# Side-chain changes in a minibinder against cyanobacterial Dnd system-associated protein 4

Target, Dnd system-associated protein 4 from Cyanobacteriota (possibly a single domain of it): MSLNRIRISKEQADFVKSLLSEDGSTGPFQTYADIIAFAAALGVIQKHSVSVTNPAKEPAPISVEIFVSRGYDWLFKLLAIALTQDPKILSVHDPQAEEQRLRIFEEYANGGLEKLRERLKGSVDYTERISLIINQTRSKKQDTPDEFDLSRFL

Starting design, a 66-residue minibinder: MSDEEEEEETEEFILMILVEMAQEILEKLMRKVKGKDDSKLQRALEKIQEEPDDFEEKLEKRRRRR

In silico complex, binder last:
Amino acid sequence: MSLNRIRISKEQADFVKSLLSEDGSTGPFQTYADIIAFAAALGVIQKHSVSVTNPAKEPAPISVEIFVSRGYDWLFKLLAIALTQDPKILSVHDPQAEEQRLRIFEEYANGGLEKLRERLKGSVDYTERISLIINQTRSKKQDTPDEFDLSRFL
Amino acid sequence: MSDEEEEEETEEFILMILVEMAQEILEKLMRKVKGKDDSKLQRALEKIQEEPDDFEEKLEKRRRRR
Repeated sequence: MSLNRIRISKEQADFVKSLLSEDGSTGPFQTYADIIAFAAALGVIQKHSVSVTNPAKEPAPISVEIFVSRGYDWLFKLLAIALTQDPKILSVHDPQAEEQRLRIFEEYANGGLEKLRERLKGSVDYTERISLIINQTRSKKQDTPDEFDLSRFL
Repeated sequence: MSDEEEEEETEEFILMILVEMAQEILEKLMRKVKGKDDSKLQRALEKIQEEPDDFEEKLEKRRRRR
């Protein structure tokens, strides 16, 4: 049985609902799939993953088909190869590779939700605060006055 | 600008940030594997490397299409 749904930890359920732009909320995202995809990318950047031991009932687990229909199939692949550096993870004929890609996505999405929650704590404008994520990352790189060519160490 | 147009612009903006994060992940990975002798991994990355840009293009086309 392969993993075919992405779960959100119960601890993040209310926060995730607050990120939607409808249903009484003024958040910047249109769908749960968008929130989870964004969080998975952030989790990988921040090197933070969290296993889901107590999944939320609401939002209910979201089918992989929904993520694919939103155009996120490439993101599953990118995050998996970034973390494993093993091209076998991209095999479409290996159900264990597919399961691992989805487990990586789920765990880094939940880790990314923790990081996003920390960055948005106390904010009244989620959109503005989210836009600073990439700028703050680039500012930390610019605080390194003697930058060597890192390609020699990889 | 209507509320619907503002929500659509916010969605596009937020998803563009997702694209930028994906491009950063890809860039760091490409640098990490640059010195390795692993042609299968390099070819896999070459197949993926344009996907964030393609997604970005689709987002921009949705905005123009009204």

The site was a largely helical, hydrophobic surface with polar edges. Binder helix 1 ran from target P28 and Q30, across target F38, A41 and I45, to target Q85. Helix 2 returned alongside it, past target I81, L78, W74 and Y72. Every structure and outcome described here came from computation, and no binding was measured. Each mutant was built on, and compared with, the best design so far.

## 1. E51Q

E51Q was predicted to diminish binding. The helix 2 glutamate had rested against target W74, and glutamine did the same. On helix 1, E20 gained contacts with target I134 and R138, and E24 with target T137. The contacts did not explain the decline, although the loss of negative charge may have mattered. The change was dropped.

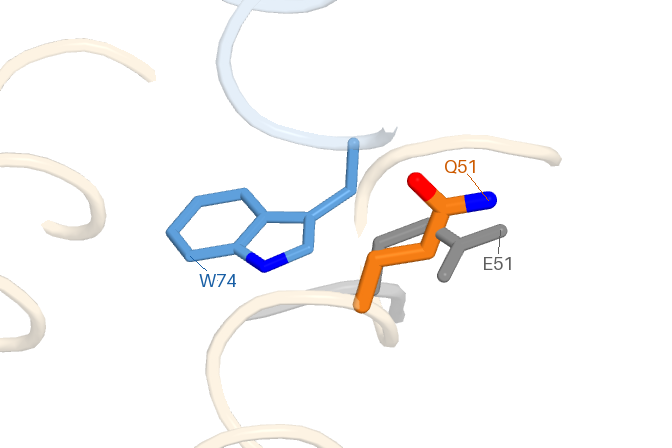
E51Q beside target W74, with the old side chain in gray, the new one in orange and target residues in blue. Here and below, any dashes link polar atoms that lie close in one sampled model; the text follows the consensus of the predictions, so the two can differ.

## 2. L26I + E51Q

This pair was expected to reduce affinity and was not kept. Position 26, on helix 1, touched target L78 as either leucine or isoleucine, and Q51 stayed on target W74. Binder K28 came near target K47, a potentially repulsive pairing. Because E51Q had been unfavorable alone, the decline could not be assigned to L26I.

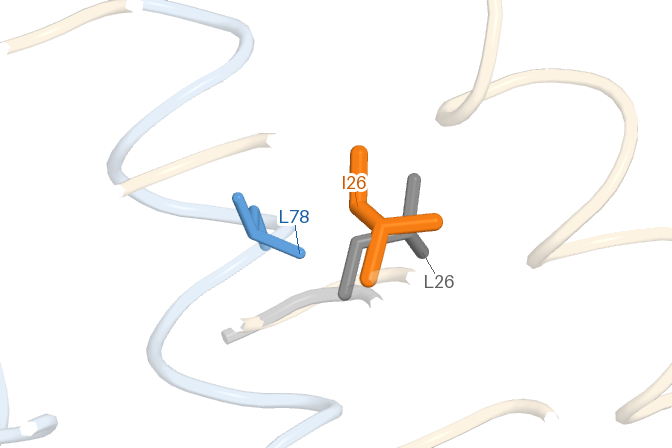
L26I next to target L78.

## 3. E24Q + K32I

The mutant carrying E24Q + K32I was predicted to bind worse. Both helix 1 positions were peripheral. Binder E24 had grazed target T137, while glutamine grazed target T137 and K141; position 32 only brushed target Q85 before and after. Binder E20 gained a salt bridge to target R138. These small shifts gave no clear reason for the result, and neither change was retained.

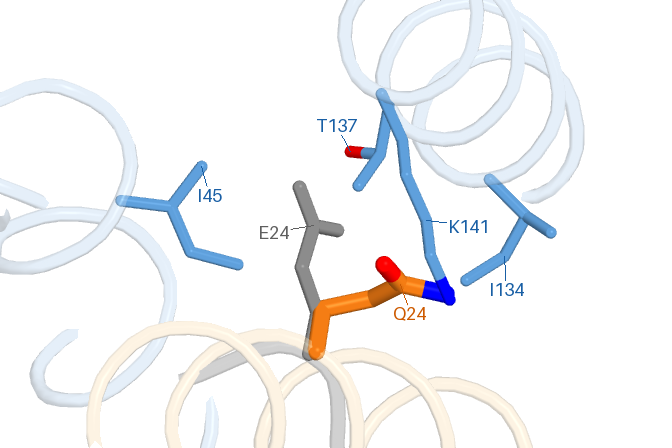
E24Q with target I45, I134, T137 and K141.

## 4. A44H

A reduction in affinity was expected for A44H, which was set aside. The helix 2 alanine had made only light contact with target I81, P87 and L90. Histidine packed against target P87 and L90, but binder L41 lost the former and binder I48 the latter. The larger ring may simply have displaced its hydrophobic neighbors.

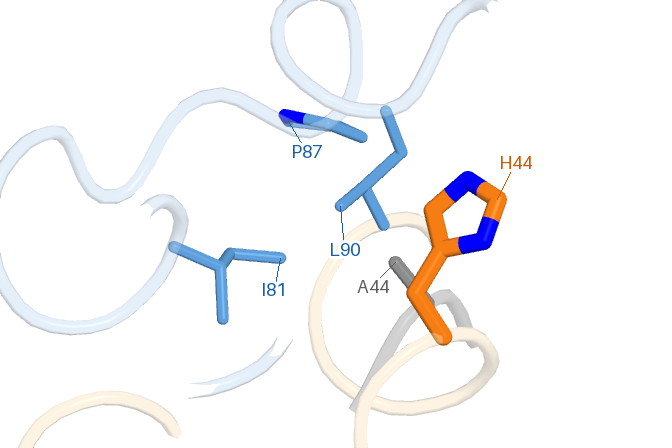
A44H near target I81, P87 and L90.

## 5. F55L

F55L was predicted to diminish binding sharply. On helix 2, the phenylalanine had lain against target G71, Y72 and W74; with leucine, no reliable complex was obtained. A broad, flat ring probably suited this aromatic patch better than a smaller, branched side chain. F55 was kept.

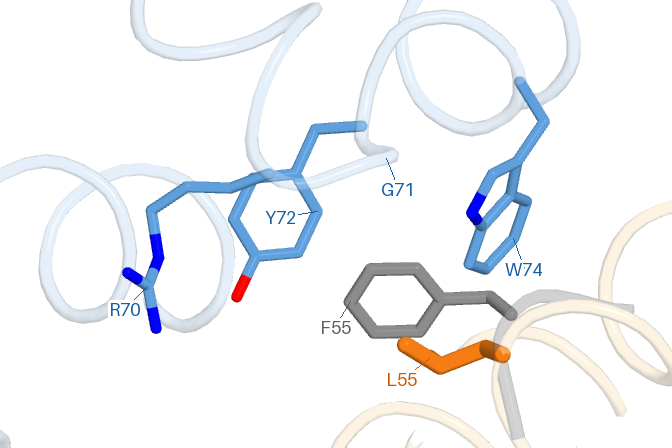
F55L with target R70, G71, Y72 and W74.

## 6. E7T + M21V

Together, E7T + M21V were predicted to bind far worse and were discarded. Binder E7, early in helix 1, had scarcely reached target Q30, whereas M21 had sat centrally among target F38, A41, L42 and I45. The mutant's placement was uncertain. Valine, shorter and less suited to helices, was the likelier cause, but it was not tested alone.

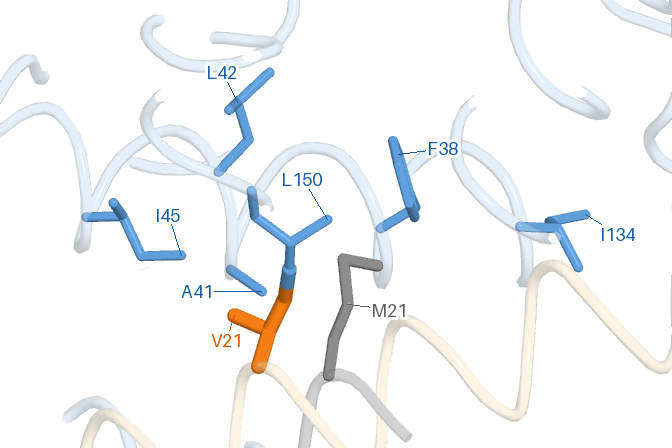
M21V among target F38, A41, L42, I45 and I134.

## 7. E20D

E20D left predicted binding about the same. The helix 1 glutamate had only skimmed target I134 and R138, while aspartate packed against the first and formed a salt bridge with the second. Binder L45 meanwhile lost target I81. With no net benefit, the starting design remained the best so far.

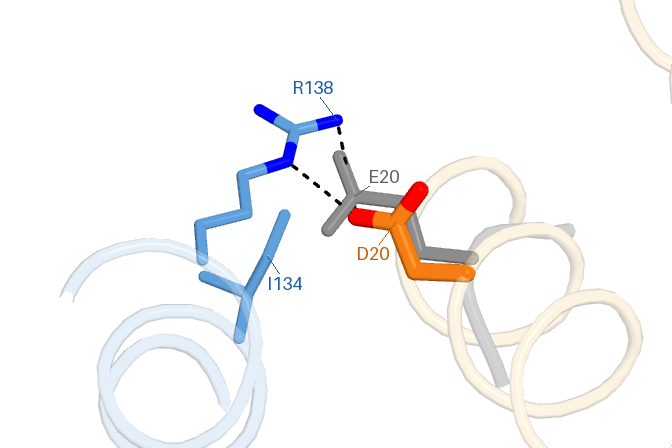
E20D beside target I134 and R138.

## 8. L41T + F55V

A large drop in affinity was expected from L41T + F55V, and no dependable binding mode emerged. The changes shrank hydrophobic side chains toward opposite ends of helix 2: L41 had covered target I81, Q85 and P87, and F55 the patch around target W74. Given the F55L result, losing the ring may have been enough, leaving the effect of L41T unknown. Both were rejected.

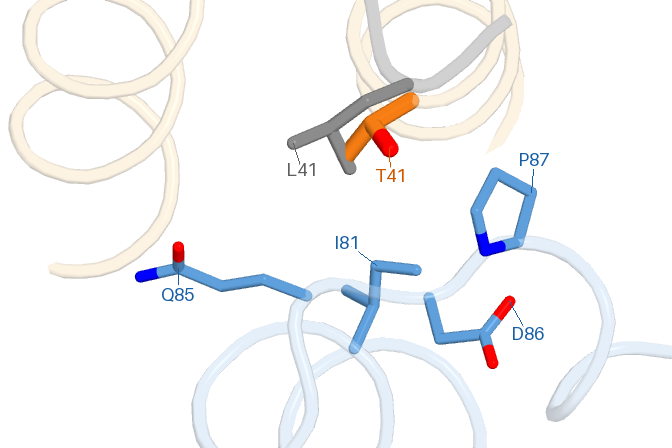
L41T with target I81, Q85, D86 and P87.

## 9. M21L + K36R

M21L + K36R was predicted to boost binding. In the middle of helix 1, leucine kept methionine's contacts with target F38, A41 and I45, though not L42. At the helix's end, arginine preserved the hydrogen bond to target Q85.

Binder E20, E24 and V33 gained packing against target I134, T137 and Q85, respectively, while binder I14, L29 and I48 lost target F38, Q85 and L90. Leucine, being less flexible than methionine, may have seated the helix more firmly, but neither change was tested separately. Both were carried forward in the new best design so far.

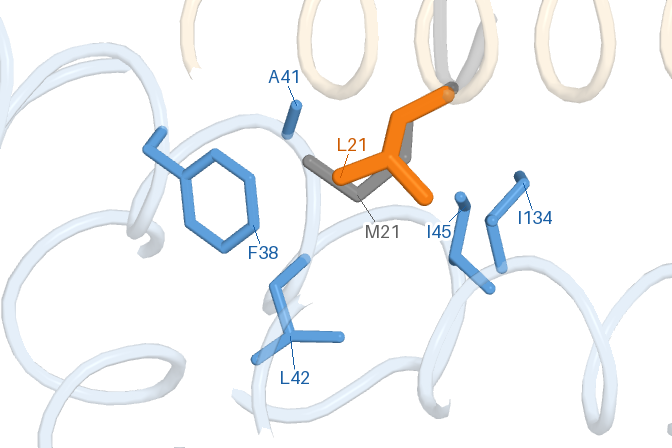
M21L among target F38, A41, L42, I45 and I134.

## 10. E20A

Essentially no change in affinity was expected for E20A, and it was not adopted. Alanine still touched target I134 but lacked the backbone hydrogen bond that had linked binder E20 to target R138. Elsewhere, binder I48 regained target L90 and V33 lost target Q85. Together with E20D, this suggested that position 20 depended little on length or charge.

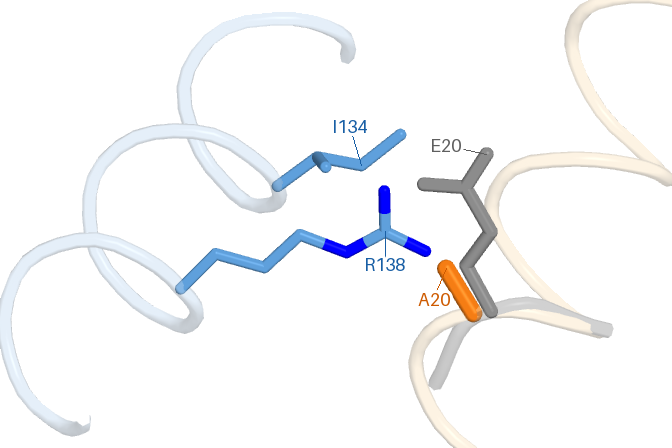
E20A next to target I134 and R138.

## 11. E24W

E24W was predicted to bind much worse. In the best design so far, this helix 1 glutamate packed against target T137 and formed a salt bridge with target R138. The tryptophan mutant could not be placed with confidence. A bulky, neutral ring presumably fitted poorly at this basic edge, so E24 stayed.

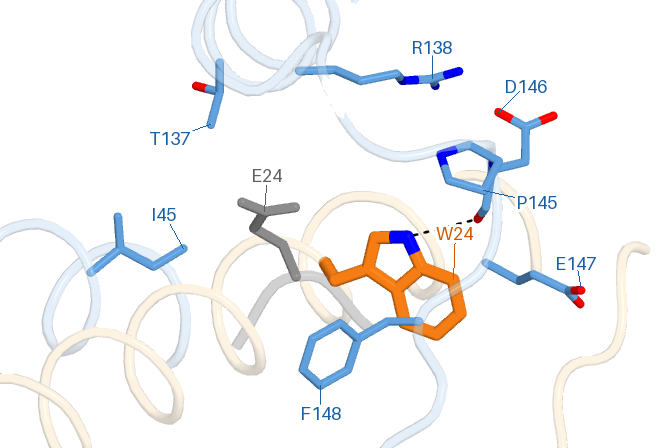
E24W with target I45, T137, R138 and P145 through F148.

## 12. I25L + E27D

These two helix 1 changes were expected to reduce affinity severely, and neither was kept. Binder I25 had nestled among target A41, V44, I45 and L78, and E27 had formed a salt bridge with target R138. No trustworthy complex resulted. Leucine's different branching may have spoiled a close fit, or aspartate may have been too short; the pair did not distinguish these possibilities.

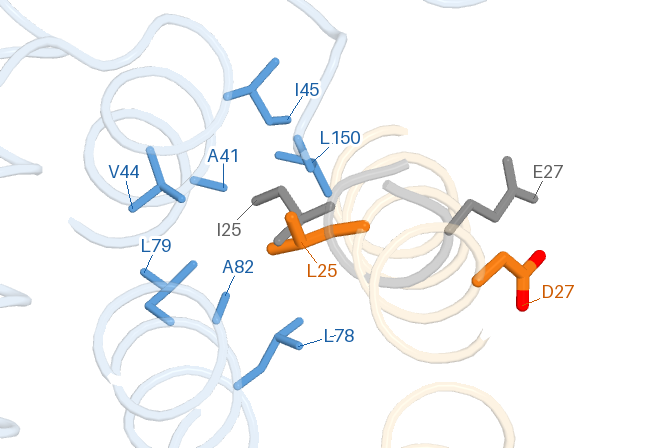
I25L + E27D, with target residues including A41, V44, I45 and L78.

## 13. E11L + R36Q

Binding was predicted to diminish greatly with E11L + R36Q. Near the start of helix 1, E11 had touched target Q30 and paired with target R70, despite lying close to the acidic target D34. Leucine packed against target Q30 and D34 but could not form the salt bridge. Glutamine at position 36 lost the hydrogen bond to target Q85, and nearby binder V33 and K40 lost contacts too. New packing by binder I17, L29 and I48 apparently did not offset the loss of polar links at both ends of the helix. The pair was dropped.

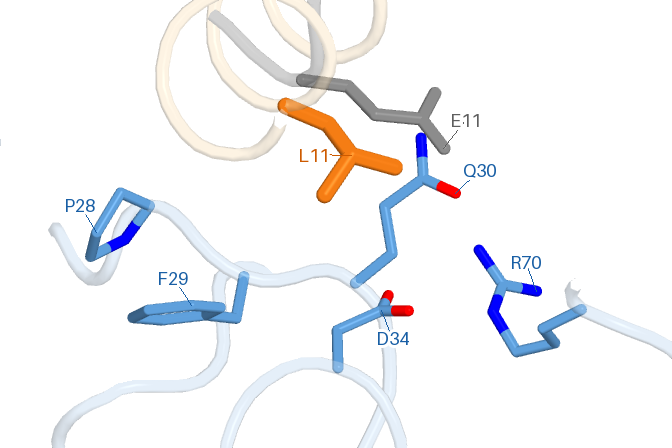
E11L with target P28, F29, Q30, D34 and R70.

## 14. L21K + R31K

The L21K + R31K mutant was predicted to bind far worse, and its position on the target was unresolved. Binder R31, late in helix 1, had made only a glancing contact with target D146. L21K, by contrast, put a charge where leucine had met target F38, A41 and I45. The cost of burying that charge was the more plausible explanation, though it was not isolated. Neither change was retained.

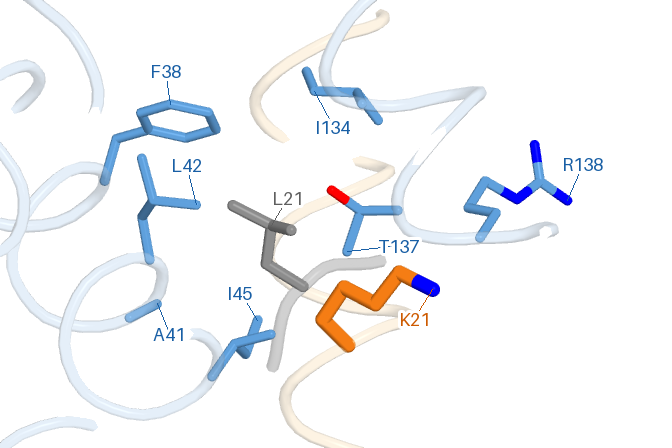
L21K among target F38, A41, L42, I45 and I134.

## 15. E11T

On its own, E11T was expected to reduce affinity markedly. Threonine hydrogen-bonded to the backbone of target P28 and Q30 but gave up the salt bridge to target R70. Binder E7, T10 and I14 gained contacts, while farther along the helix L21 and I25 lost target A41, and E24 lost target T137. As with the leucine mutant, the result suggested that pairing with target R70 helped position helix 1 and outweighed any repulsion from target D34. E11 was kept.

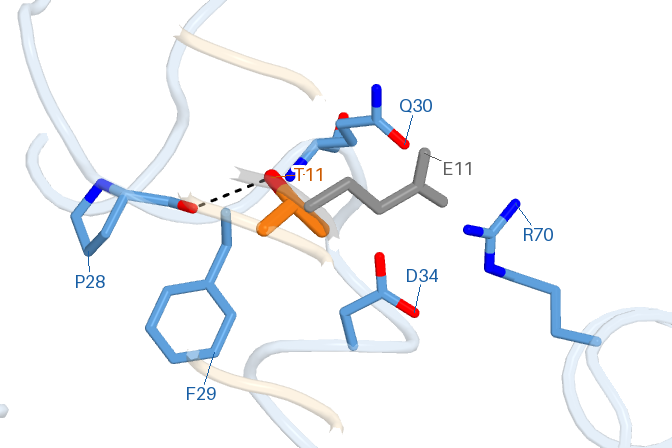
E11T beside target P28, F29, Q30, D34 and R70.

## 16. R36Y

R36Y was predicted to diminish binding substantially and was rejected. Arginine had hydrogen-bonded to target Q85, whereas the tyrosine mutant yielded no convincing arrangement. Lysine and arginine had both made this bond and glutamine had not, suggesting that the position needed a long, flexible donor that a rigid ring could not mimic.

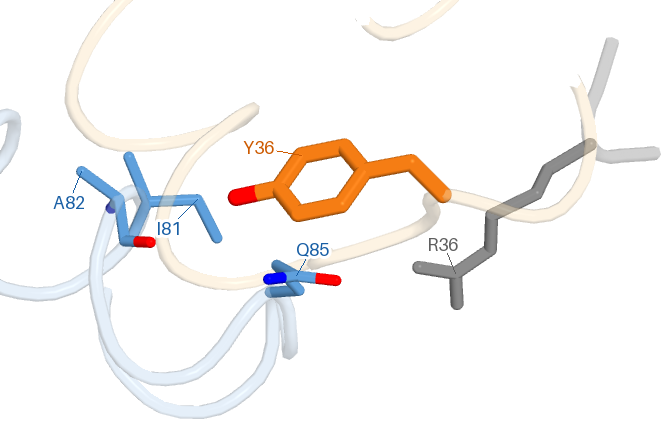
R36Y overlaid on the earlier design's pose, with target I81, A82 and Q85.

## 17. I14V + L15F

Much worse binding was predicted for I14V + L15F, adjacent changes on helix 1. Binder I14 had touched target P28, F29, T127 and I130; valine kept only target F29 and added target D34. Binder L15 had rested on target D34, but phenylalanine found no stable partner. Binder F13 and I17 shifted their contacts, and E11 lost its salt bridge to target R70. This end of the helix appeared to have slipped, through either change or both, and the pair was discarded.

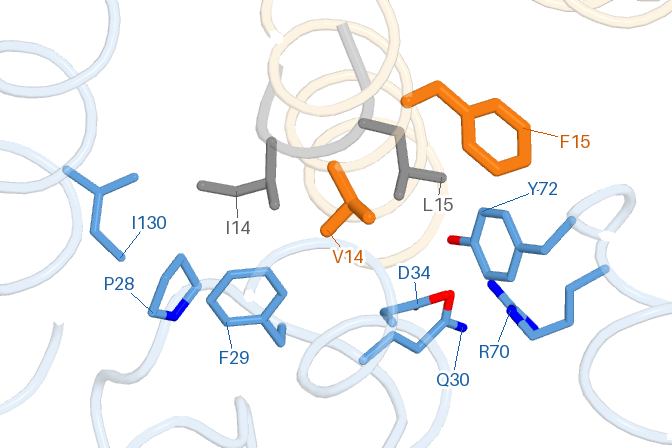
I14V + L15F with target P28, F29, Q30, D34, R70, Y72 and I130.

## 18. I48D

I48D was expected to reduce affinity steeply. The helix 2 isoleucine had packed against target K77 and L78, and with aspartate the complex could not be modelled reliably. Despite the nearby lysine, the position seemed to need a nonpolar surface; aspartate is also a poor helix former. I48 was retained.

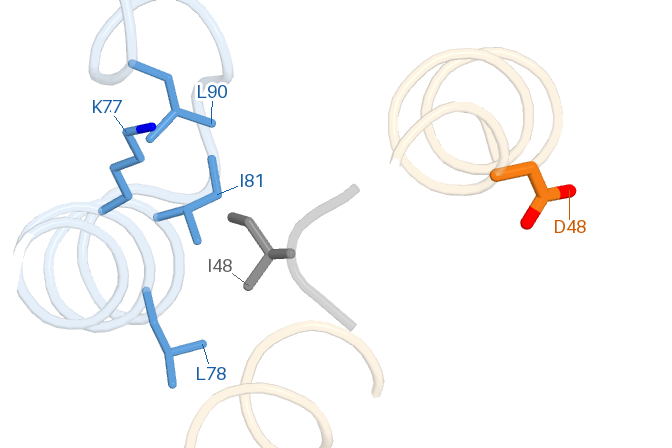
I48D superimposed on the earlier design's pose, with target K77, L78, I81 and L90.

## 19. P52A

P52A was expected to enhance affinity. Alanine, like proline, packed against target W74. The neighboring binder E51 gained a salt bridge to target K77, although it also approached the acidic target D73, and binder V33 lost target Q85. Replacing proline restored a backbone amide and may have let this part of helix 2 settle into a better geometry. The change was carried forward.

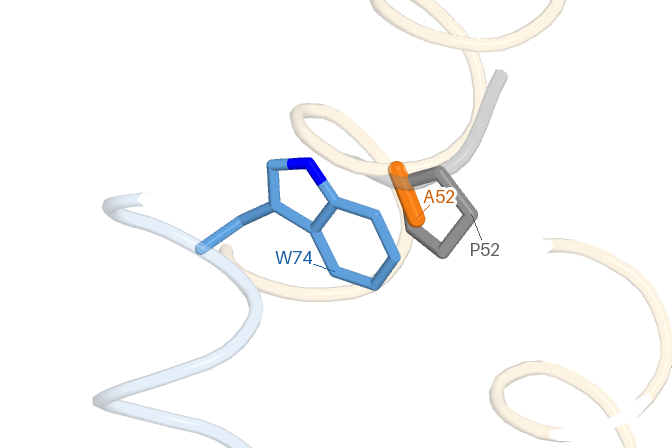
P52A against target W74.

## Final design and what the target favors

The best design overall carried M21L + K36R + P52A and was predicted to bind far better than the starting design, with a confidently modelled interface.

Final sequence: MSDEEEEEETEEFILMILVELAQEILEKLMRKVKGRDDSKLQRALEKIQEEADDFEEKLEKRRRRR

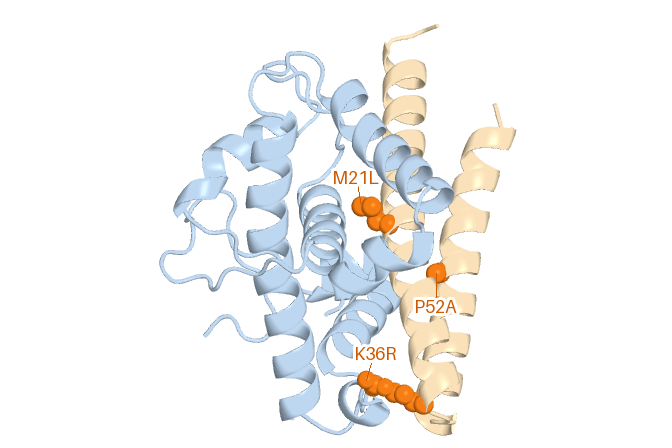
The whole final complex, with the target in pale blue, the binder in pale orange and side chains that differ from the start as orange spheres.

The predictions favored a closely fitted hydrophobic core. On binder helix 1, I14, I17, L18, L21 and I25 covered the surface running from target F29 through F38 to I45. On helix 2, they favored nonpolar I48 against target L78, alanine over proline at position 52, and the aromatic F55 against target Y72 and W74. Binder L41 covered target I81 and P87, although it, like positions 14, 15, 21 and 25, was changed only in combination.

At the edges, the predictions favored glutamate at binder position 11 for target R70 and a long, basic donor at position 36 for target Q85. They also supported keeping the acidic binder E24 and E27, which paired with target K141 in the final design, and E51, which paired with target K77. Binder position 20 tolerated both aspartate and alanine.

The predictions weighed against placing charges in the core, shrinking or reshaping its side chains, removing the polar links at the ends of helix 1, and putting rings at binder positions 24, 36 or 44.